# Editing an antibody Fv against SdpR

The target is the transcriptional repressor SdpR from Alphaproteobacteria.

Target sequence: MFEKIHNHSVMDSKKLDLVFSALSDATRRGILANLALGERTVHELTAAFDISQPAVSRHLRVLDSAGLVKREKRGRETFVTAATETAAEAAHWLAHYVDFWTAHFDQMDAILTKQKERPDDR

Starting Fv, numbered sequentially along each chain: VH: EVQLVQSGAEVKKPGASVKVSCKASGYTFTRSDIHWVRQAPGQGLEWIGGIEPYKGSTKYRRKFQGRVTMTADTSTSTVYMELSSLRSEDTAVYYCTRVGIEDVFPFFDYWGQGTLVTVSS VL: DVQVTQSPSSLSASVGDRVTITCRSSQSISQFFGFNFLSWYLHKPGKAPQLLIYGASYRASGVPDRFSGSGSGTDFTLTISSLQPEDFATYYCLQLYNGLFTFGQGTKVEIK

In silico complex, binder last:
């Protein structure tokens, strides 16, 4: 259990960098939102955005490298689906990060509030 | 301004089919899915399905699979929903609606005015 | 299929009351990075539904700040902090999971 968790965190460091880099772009977030509606072809994704197909293809390569999409060629079309496993791993990491800092921030806020607390609180 | 204008009310007999149109304007038609939602008298809202208008890819609620067909005509910026083998319980107001996206969140942002379909003998 | 249950089915309230409506999914709808694809709509007879909340907690443009949403996973809440006369309507949650949309059955908010 501990070895599995530790290895997961170590193995995910480089992948986490790729994931956050991939999500830093509004078009890539928009592509993921379209994939929440179901599987899409590269042509369908291109039609959804005001950019060229080569630009969409470059965004998809970034998402694929981050493990956030899967691409499958079927004849002349490339079909794209969201890859949920990597997203779940990143969500898990982010939830731990938020919980950690929220708890530490709440502890500090409680200390500061006690130092400034007045007896008229009713 | 975004508008979705639907075809007029229809009266049908059981076993017939109905085809409702939804003409979109005020945005680039191929950028957004169009979905269909209905409300039967005294009932809540019910999602039927949706269509990606560029390729015509569709997804339907299982309950309607086999009875509903959605198509899109990019030249007229119009989506059609055809519901076959009509029954009295298909009597409802049918809405088309556009899927909007904010950041990563899809939702229904614009709606047609609704089309009453009455199925009666 | 994921089932969605709203509670209550109806309620009676006065102008100025705080109203809370819940939406429960039969399974977690968290997707991607823990995002919940859940939205809330207001619906009045003879009119199209109106978006209030998306992403469980974000107010749509032009929606007054008396409307708020919260929750994650299976349990979601719409709160109206102080009812106004125009808020008497039927409210629906809508979830998106695996490309499928599902409405709750609705909550009718009536004047007392």
């Amino acid at each position: 259990m501990f070895e599995k968790i530790h290895n997961h965190s170590v193995m995910d460091s480089k992948k986490l960098d790729l994931v956050f880099s991939a999500l830093s772009d509004a078009t890539r977030r928009g592509i993921l939102a379209n994939l929440a509606l179901g599987e899409r072809t590269v042509h369908e994704l291109t039609a959804a955005f005001d950019i060229s197909q080569p630009a969409v293809s470059r965004h998809l390569r970034v998402l694929d490298s981050a493990g956030l999409v899967k691409r499958e060629k079927r004849g002349r079309e490339t079909f794209v689906t969201a890859a949920t496993e990597t997203a779940a791993e990143a969500a898990h990491w982010l939830a731990h990060y938020v919980d950690f800092w929220t708890a530490h921030f709440d502890q500090m806020d409680a200390i500061l509030t006690k130092q400034k607390e007045r007896p008229d609180d009713r | 301004e975004v508008q979705l204008v639907q075809s007029g009310a229809e009266v049908k007999k059981p076993g017939a089919s109905v085809k409702v149109s939804c003409k979109a304007s005020g945005y680039t038609f191929t950028r957004s899915d169009i979905h269909w939602v209905r409300q039967a008298p005294g009932q809540g809202l019910e999602w039927i399905g949706g269509i990606e208008p560029y390729k015509g890819s569709t997804k339907y609620r299982r309950k309607f699979q086999g009875r509903v067909t959605m198509t899109a005509d990019t030249s007229t910026s119009t989506v059609y929903m055809e519901l076959s083998s009509l029954r009295s319980e298909d009597t409802a107001v049918y809405y088309c609606t556009r899927v909007g996206i904010e950041d990563v969140f899809p939702f229904f942002d614009y709606w047609g005015q609704g089309t009453l379909v009455t199925v009666s003998s | 299929d994921v089932q969605v249950t709203q509670s209550p089915s109806s309620l009676s309230a006065s102008v100025g009351d705080r109203v809370t409506i819940t939406c429960r999914s039969s399974q977690s709808i968290s997707q991607f990075f823990g995002f919940n694809f859940l939205s809330w709509y207001l619906h009045k007879p003879g009119k199209a539904p109106q978006l209030l909340i998306y992403g469980a907690s974000y107010r749509a443009s032009g929606v007054p700040d008396r409307f708020s949403g919260s929750g994650s996973g299976t349990d979601f809440t719409l709160t109206i902090s102080s009812l106004q006369p125009e808020d008497f309507a039927t409210y629906y949650c809508l979830q998106l999971y695996n490309g499928l949309f599902t409405f709750g059955q609705g909550t009718k908010v009536e004047i007392k």

All structures and binding changes described here are computed predictions, not laboratory measurements.

## Step 1: heavy-chain R31K

Where does the R31K variant land relative to the starting design, our first reference?

Result: On par in predicted binding, so the edit is not kept.

Heavy-chain Arg31, in CDR-H1, lies against target Ala48 and forms a salt bridge with target Asp50. Lysine preserves both interactions, which suggests that either positive side chain serves here.

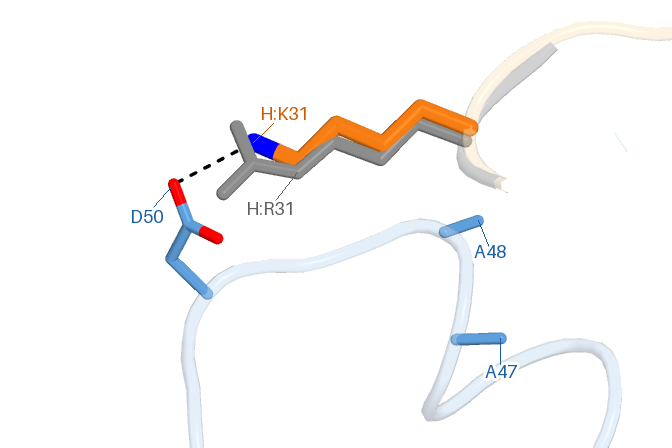
Heavy-chain R31K near target Ala48 and Asp50, with the old side chain gray, the new one orange and target residues blue. Only one of the repeated predictions is pictured each time, with dashes for its possible hydrogen bonds; the description keeps to bonds found in a majority of the models.

## Step 2: heavy-chain S57N / light-chain G34F

If the S57N/G34F variant were made, would it lose grip on the target?

Result: No, its predicted grip stays about the same, and the reference stands.

In CDR-H2, heavy-chain Asn57 retains serine's hydrogen bond to target Glu44. In CDR-L1, light-chain Gly34 only grazes target Ala91, whereas phenylalanine reaches target Phe20, Leu23 and Leu94. Heavy-chain Asp103 and Pro106 also gain contacts, but light-chain Phe32 and Phe33 lose some, so gains and losses may cancel.

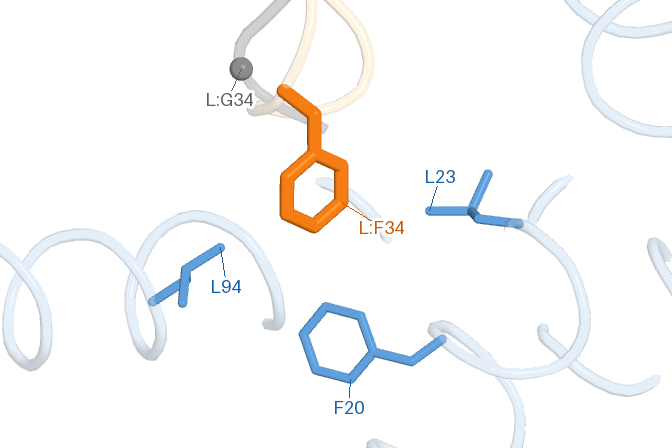
Light-chain G34F near target Phe20, Leu23 and Leu94, with the old binder laid onto the new pose.

## Step 3: heavy-chain Y54S

Does Y54S weaken the interaction between the binder and the target?

Result: No, the modelled interaction is essentially unaffected. The reference keeps its tyrosine.

Heavy-chain Tyr54, in CDR-H2, rests on the target helix at His43 and Ala47. The much smaller serine only skims target Glu44 and Ala47, so the ring's packing appears dispensable in this design.

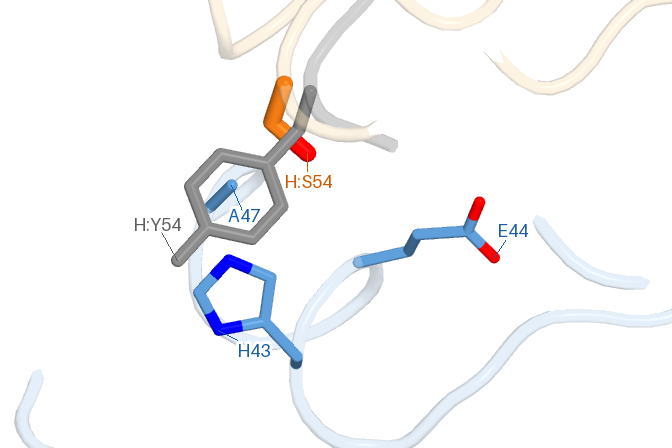
Heavy-chain Y54S beside target His43, Glu44 and Ala47.

## Step 4: heavy-chain P106L

In which direction does P106L push binding?

Result: Upward, in the prediction. This variant becomes the reference.

Heavy-chain Pro106, in CDR-H3, touches target Leu37. Leucine covers both Leu37 and Ala33, one turn apart on a target helix, and heavy-chain Asp103 gains a salt bridge with target Arg29. The longer nonpolar side chain probably suits this hydrophobic face, and removing proline's backbone constraint may also help the loop settle.

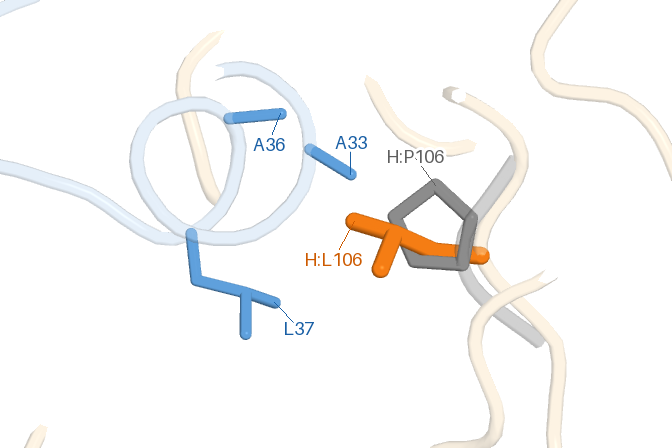
Heavy-chain P106L with target Ala33, Ala36 and Leu37.

## Step 5: heavy-chain L106D / light-chain F32R

What happens to affinity when L106D/F32R is introduced?

Result: Predicted affinity falls sharply, and both edits are dropped.

In the reference, heavy-chain Leu106 covers target Ala33 and Leu37, while light-chain Phe32, in CDR-L1, meets target Ala82 and Thr84. The variant cannot be placed reliably, so its contacts are unknown. Burying a charge against nonpolar residues is costly, which makes aspartate a plausible cause, but the two edits are not separated.

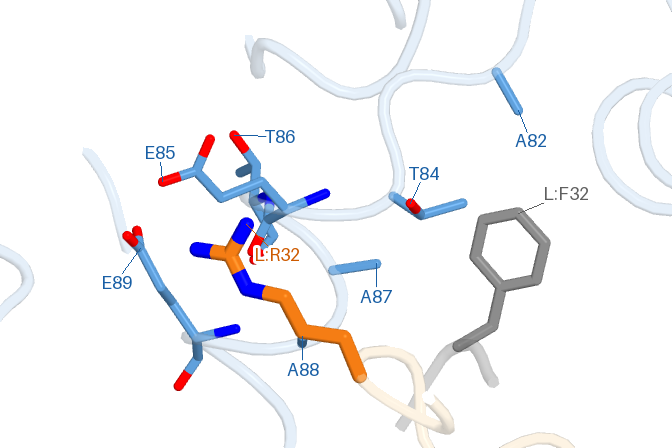
Light-chain F32R laid onto the earlier pose, near target Ala82, Thr84 and Ala87.

## Step 6: heavy-chain L106R / light-chain F33I

Should you prioritize L106R/F33I when choosing which binders to make?

Result: No, predicted binding falls steeply. The reference is unchanged.

Arginine puts a positive charge where heavy-chain Leu106 meets the hydrophobic helix. Isoleucine removes the CDR-L1 ring of light-chain Phe33, which contacts target Val19, Leu23, Ala87, Ala90 and Ala91. No trustworthy pose emerges, and either edit could be disrupting nonpolar packing.

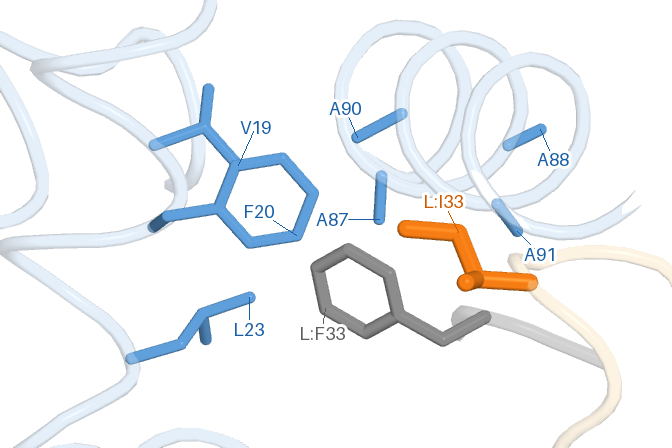
Light-chain F33I laid onto the earlier pose, among target Val19, Leu23, Ala87, Ala90 and Ala91.

## Step 7: heavy-chain Y54A

Where does the Y54A variant land relative to the reference?

Result: Far below it in predicted binding, so tyrosine stays.

Heavy-chain Tyr54 lies over target His43, Glu44 and Ala47, and with alanine the binding mode becomes uncertain. Loss of the ring is an incomplete explanation, because serine is tolerated in step 3. The hydroxyl shared by serine and tyrosine may matter, or the position may behave differently after P106L. The contacts do not settle it.

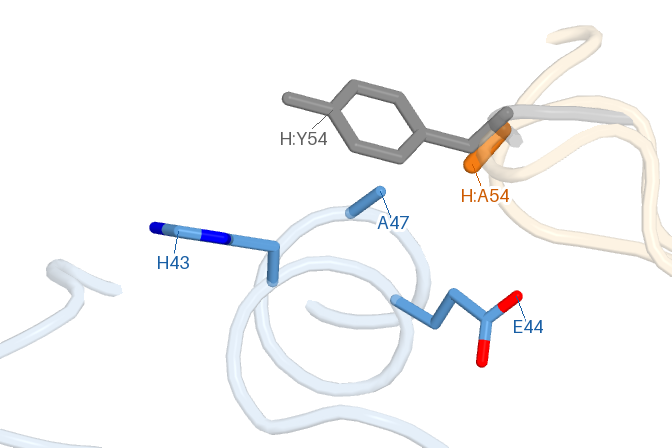
Heavy-chain Y54A laid onto the earlier pose, beside target His43, Glu44 and Ala47.

## Step 8: light-chain G99F

If the G99F variant were made, would it lose grip on the target?

Result: Yes, its grip is expected to loosen greatly. The edit is discarded.

Light-chain Gly99, in CDR-L3, makes only glancing contact with target Ala36 and Leu37 at the end of a helix. The phenylalanine variant has no dependable pose. A bulky ring that cannot hydrogen-bond may fit poorly against the backbone exposed at a helix end.

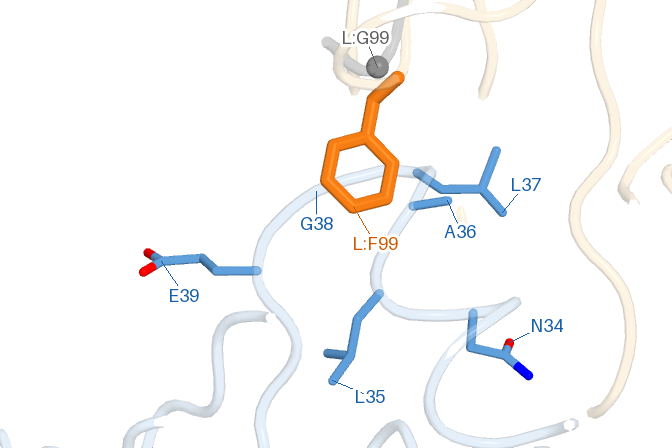
Light-chain G99F laid onto the earlier pose, near target Ala36, Leu37 and Gly38.

## Step 9: heavy-chain R31K

Does R31K weaken the interaction now that the reference carries P106L?

Result: No, the predicted interaction hardly changes. Arginine is retained.

Heavy-chain Arg31 now touches target Ala48 and Asp50 without a salt bridge. Lysine keeps the alanine contact and restores the bridge, to no evident benefit. Ion pairs near solvent often contribute little because water competes for both charges.

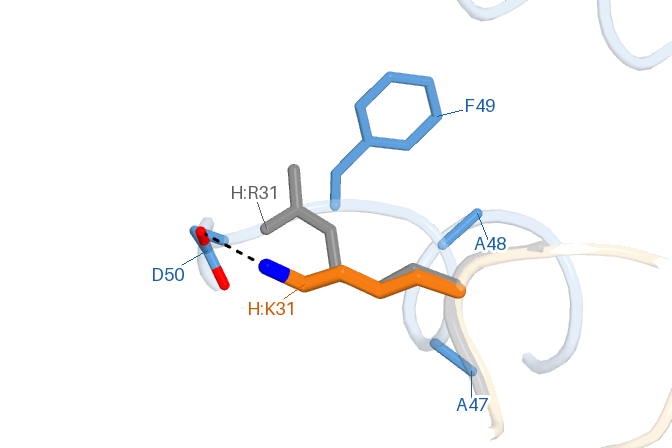
Heavy-chain R31K with target Ala47, Ala48, Phe49 and Asp50.

## Step 10: light-chain G34F

In which direction does G34F, made alone, push binding?

Result: Predicted binding moves upward, and G34F joins P106L in the reference.

Light-chain Gly34 scarcely reaches target Ala91. Phenylalanine settles against target Phe20 and Leu94, and neighbouring light-chain Phe33 also picks up target Phe20. Covering this hydrophobic patch likely explains the gain. Step 2 includes S57N and lacks P106L, and either difference could account for its flat outcome.

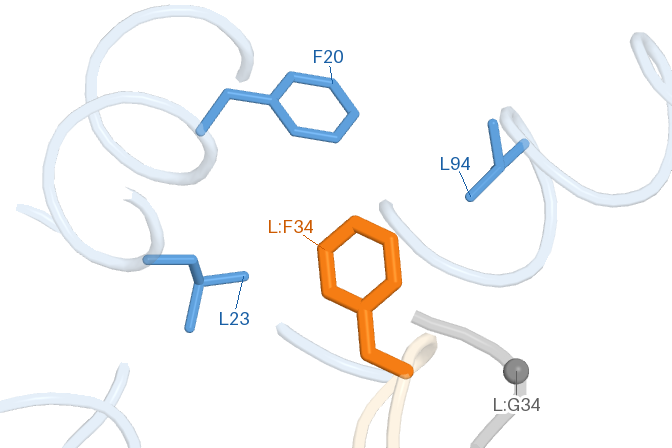
Light-chain G34F with target Phe20, Leu23 and Leu94, the old binder overlaid on the new pose.

## Step 11: light-chain F32E

What happens to affinity when F32E is introduced?

Result: Computed affinity holds steady, and the edit is not carried forward.

Light-chain Phe32 contacts target Leu32, Ala82 and Ala87, while glutamate merely brushes target Thr84. Light-chain Phe33 also loses target Phe20, Leu23 and Ala90, although light-chain Phe34 gains target Ala91. The loop seems able to give up some packing at little cost.

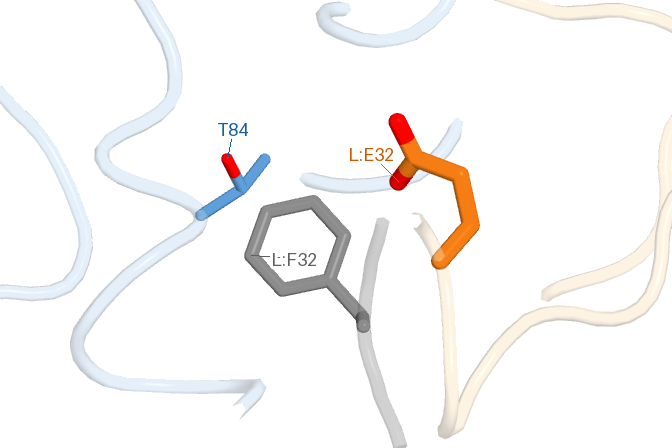
Light-chain F32E near target Thr84, with the old binder laid onto the new pose.

## Step 12: light-chain L100T

Should you prioritize L100T when choosing which binders to make?

Result: There is no particular reason to, as predicted binding is about the same. Leucine stays.

Neither leucine nor threonine at light-chain position 100, in CDR-L3, makes lasting contact with the target. That probably explains why a smaller, more polar side chain matters so little.

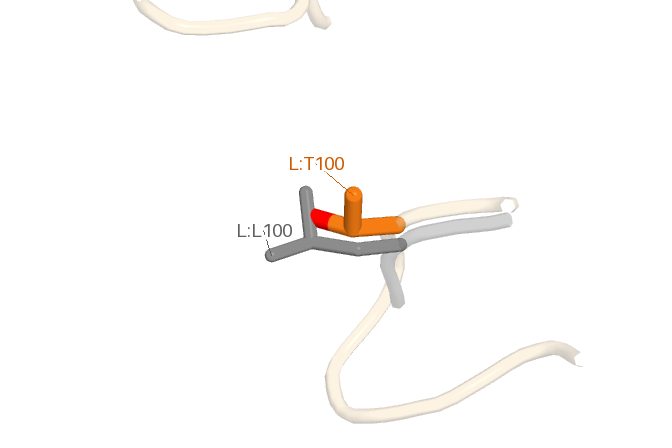
Light-chain L100T, with no target residue close enough to be drawn.

## Step 13: heavy-chain D33E / light-chain G99N

Where does the D33E/G99N variant land relative to the reference?

Result: Below it in predicted binding. Neither edit is kept.

Heavy-chain Asp33, in CDR-H1, forms a salt bridge with target Arg40. Glutamate keeps it and adds contact with target Leu37. Light-chain Asn99 goes beyond glycine's faint touch, hydrogen-bonding to the backbone of target Ala36 and leaning on Leu37 and Gly38. These contacts look favorable and do not explain the decline, which cannot be assigned to either edit.

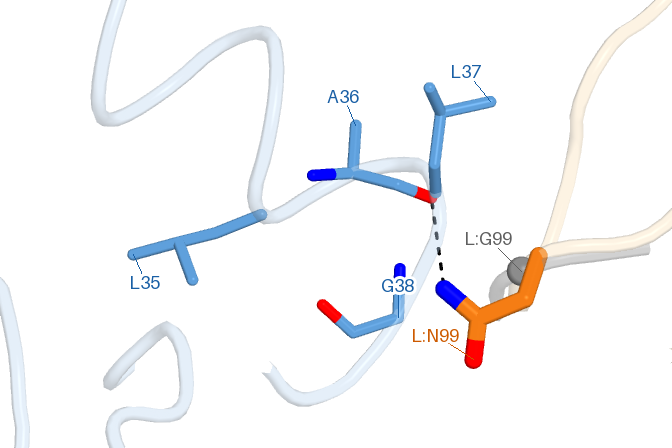
Light-chain G99N beside target Ala36, Leu37 and Gly38.

## Step 14: heavy-chain R31I/E52H

If the R31I/E52H variant were made, would it lose grip on the target?

Result: Yes, its modelled grip loosens, so the reference stands.

Heavy-chain Ile31 keeps arginine's contact with target Ala48 but loses Asp50. In CDR-H2, heavy-chain His52 touches target Arg40 and Glu44 as glutamate does, without the like charge beside Glu44. Heavy-chain Asp103 also loses its packing against target Arg29, and light-chain Phe33 against target Phe20. Lost attraction to target Asp50 or Arg40 may outweigh the relieved repulsion, though neither edit is isolated.

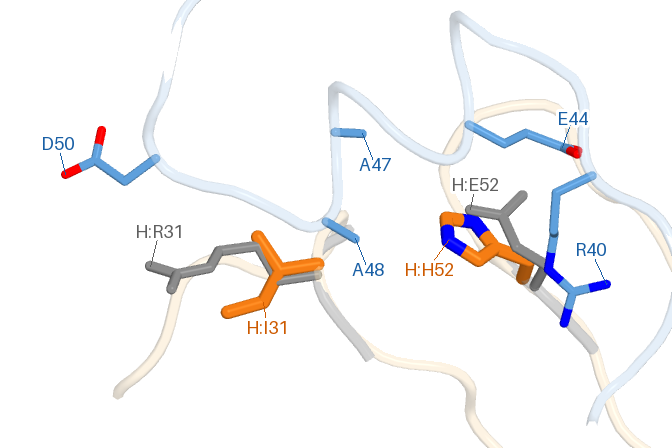
Heavy-chain R31I/E52H with target Arg40, Glu44, Ala48 and Asp50.

## Step 15: light-chain F32M/F35Y

Does F32M/F35Y weaken the interaction with the target?

Result: No, the computed interaction is essentially unaffected. The pair is set aside.

Light-chain Met32 keeps target Ala87 but loses phenylalanine's contacts with target Leu32 and Ala82. Light-chain Phe35 rests on target Leu32 and Ala33, whereas the more polar tyrosine meets target Thr84. Light-chain Phe33 sheds some packing too, again suggesting that CDR-L1 has several comparable arrangements.

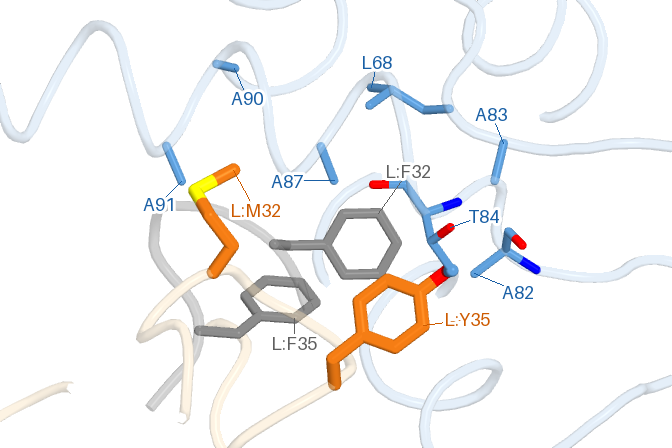
Light-chain F32M/F35Y near target Ala82, Thr84 and Ala87.

## Step 16: heavy-chain K55G / light-chain G99H

In which direction does K55G/G99H push binding?

Result: Upward, as modelled. Both edits enter the reference.

Heavy-chain Lys55, in CDR-H2, lies against target Glu44 and forms a salt bridge with target Glu77. Glycine retains only a slight touch on Glu44. Light-chain His99 replaces marginal contact with packing against target Ala36, Leu37 and Gly38, plus hydrogen bonds to the backbone of Ala36 and Gly38. Light-chain Phe32 and Phe33 lose contacts.

Histidine's polar ring may suit the helix end better than phenylalanine does. However, asparagine also hydrogen-bonds there in a variant that fares worse, and glycine could help by freeing CDR-H2, so the credit belongs to the pair.

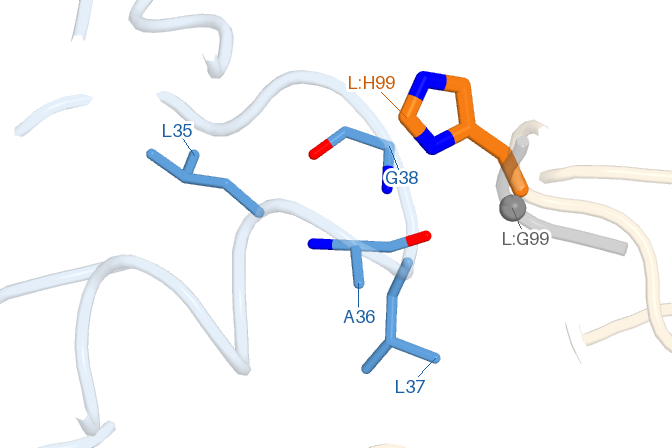
Light-chain G99H beside target Ala36, Leu37 and Gly38.

## The final design: heavy-chain K55G/P106L and light-chain G34F/G99H

The step 16 variant is the best overall, with predicted binding far better than that of the starting design.

Final sequence: VH: EVQLVQSGAEVKKPGASVKVSCKASGYTFTRSDIHWVRQAPGQGLEWIGGIEPYGGSTKYRRKFQGRVTMTADTSTSTVYMELSSLRSEDTAVYYCTRVGIEDVFLFFDYWGQGTLVTVSS VL: DVQVTQSPSSLSASVGDRVTITCRSSQSISQFFFFNFLSWYLHKPGKAPQLLIYGASYRASGVPDRFSGSGSGTDFTLTISSLQPEDFATYYCLQLYNHLFTFGQGTKVEIK

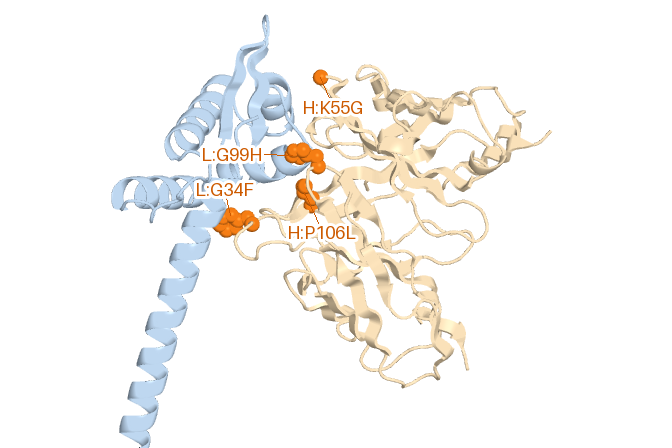
The whole final complex, with the target pale blue, the binder pale orange and side chains that differ from the start as orange spheres.

## What SdpR wants from a binder

The predictions favor nonpolar cover for the target helix from Leu32 to Leu37. Heavy-chain Val99 and Leu106 provide it, along with light-chain Phe35, Phe37, Leu96 and Phe101. Light-chain Phe34 adds an aromatic ring on a second hydrophobic patch, ending up against target Leu23. Heavy-chain P106L and light-chain G34F each improve predicted binding as single edits. At the helix end, the predictions favor hydrogen-bonding histidine at light-chain position 99, together with heavy-chain Gly55.

On the polar side, heavy-chain Asp33 and Asp103 pair with target Arg40 and Arg29 respectively, and heavy-chain Ser57 hydrogen-bonds to target Glu44. Heavy-chain Glu52 and Tyr54 pack nearby, and heavy-chain position 31 accepts arginine or lysine. Light-chain positions 32, 35 and 100 tolerate some change.

The predictions strongly disfavor heavy-chain Ala54, light-chain Phe99 and both paired edits that put a charge at heavy-chain position 106. They also disfavor heavy-chain R31I/E52H and heavy-chain D33E combined with light-chain G99N, so neither removing a repulsion nor adding contacts is enough to ensure better predicted binding.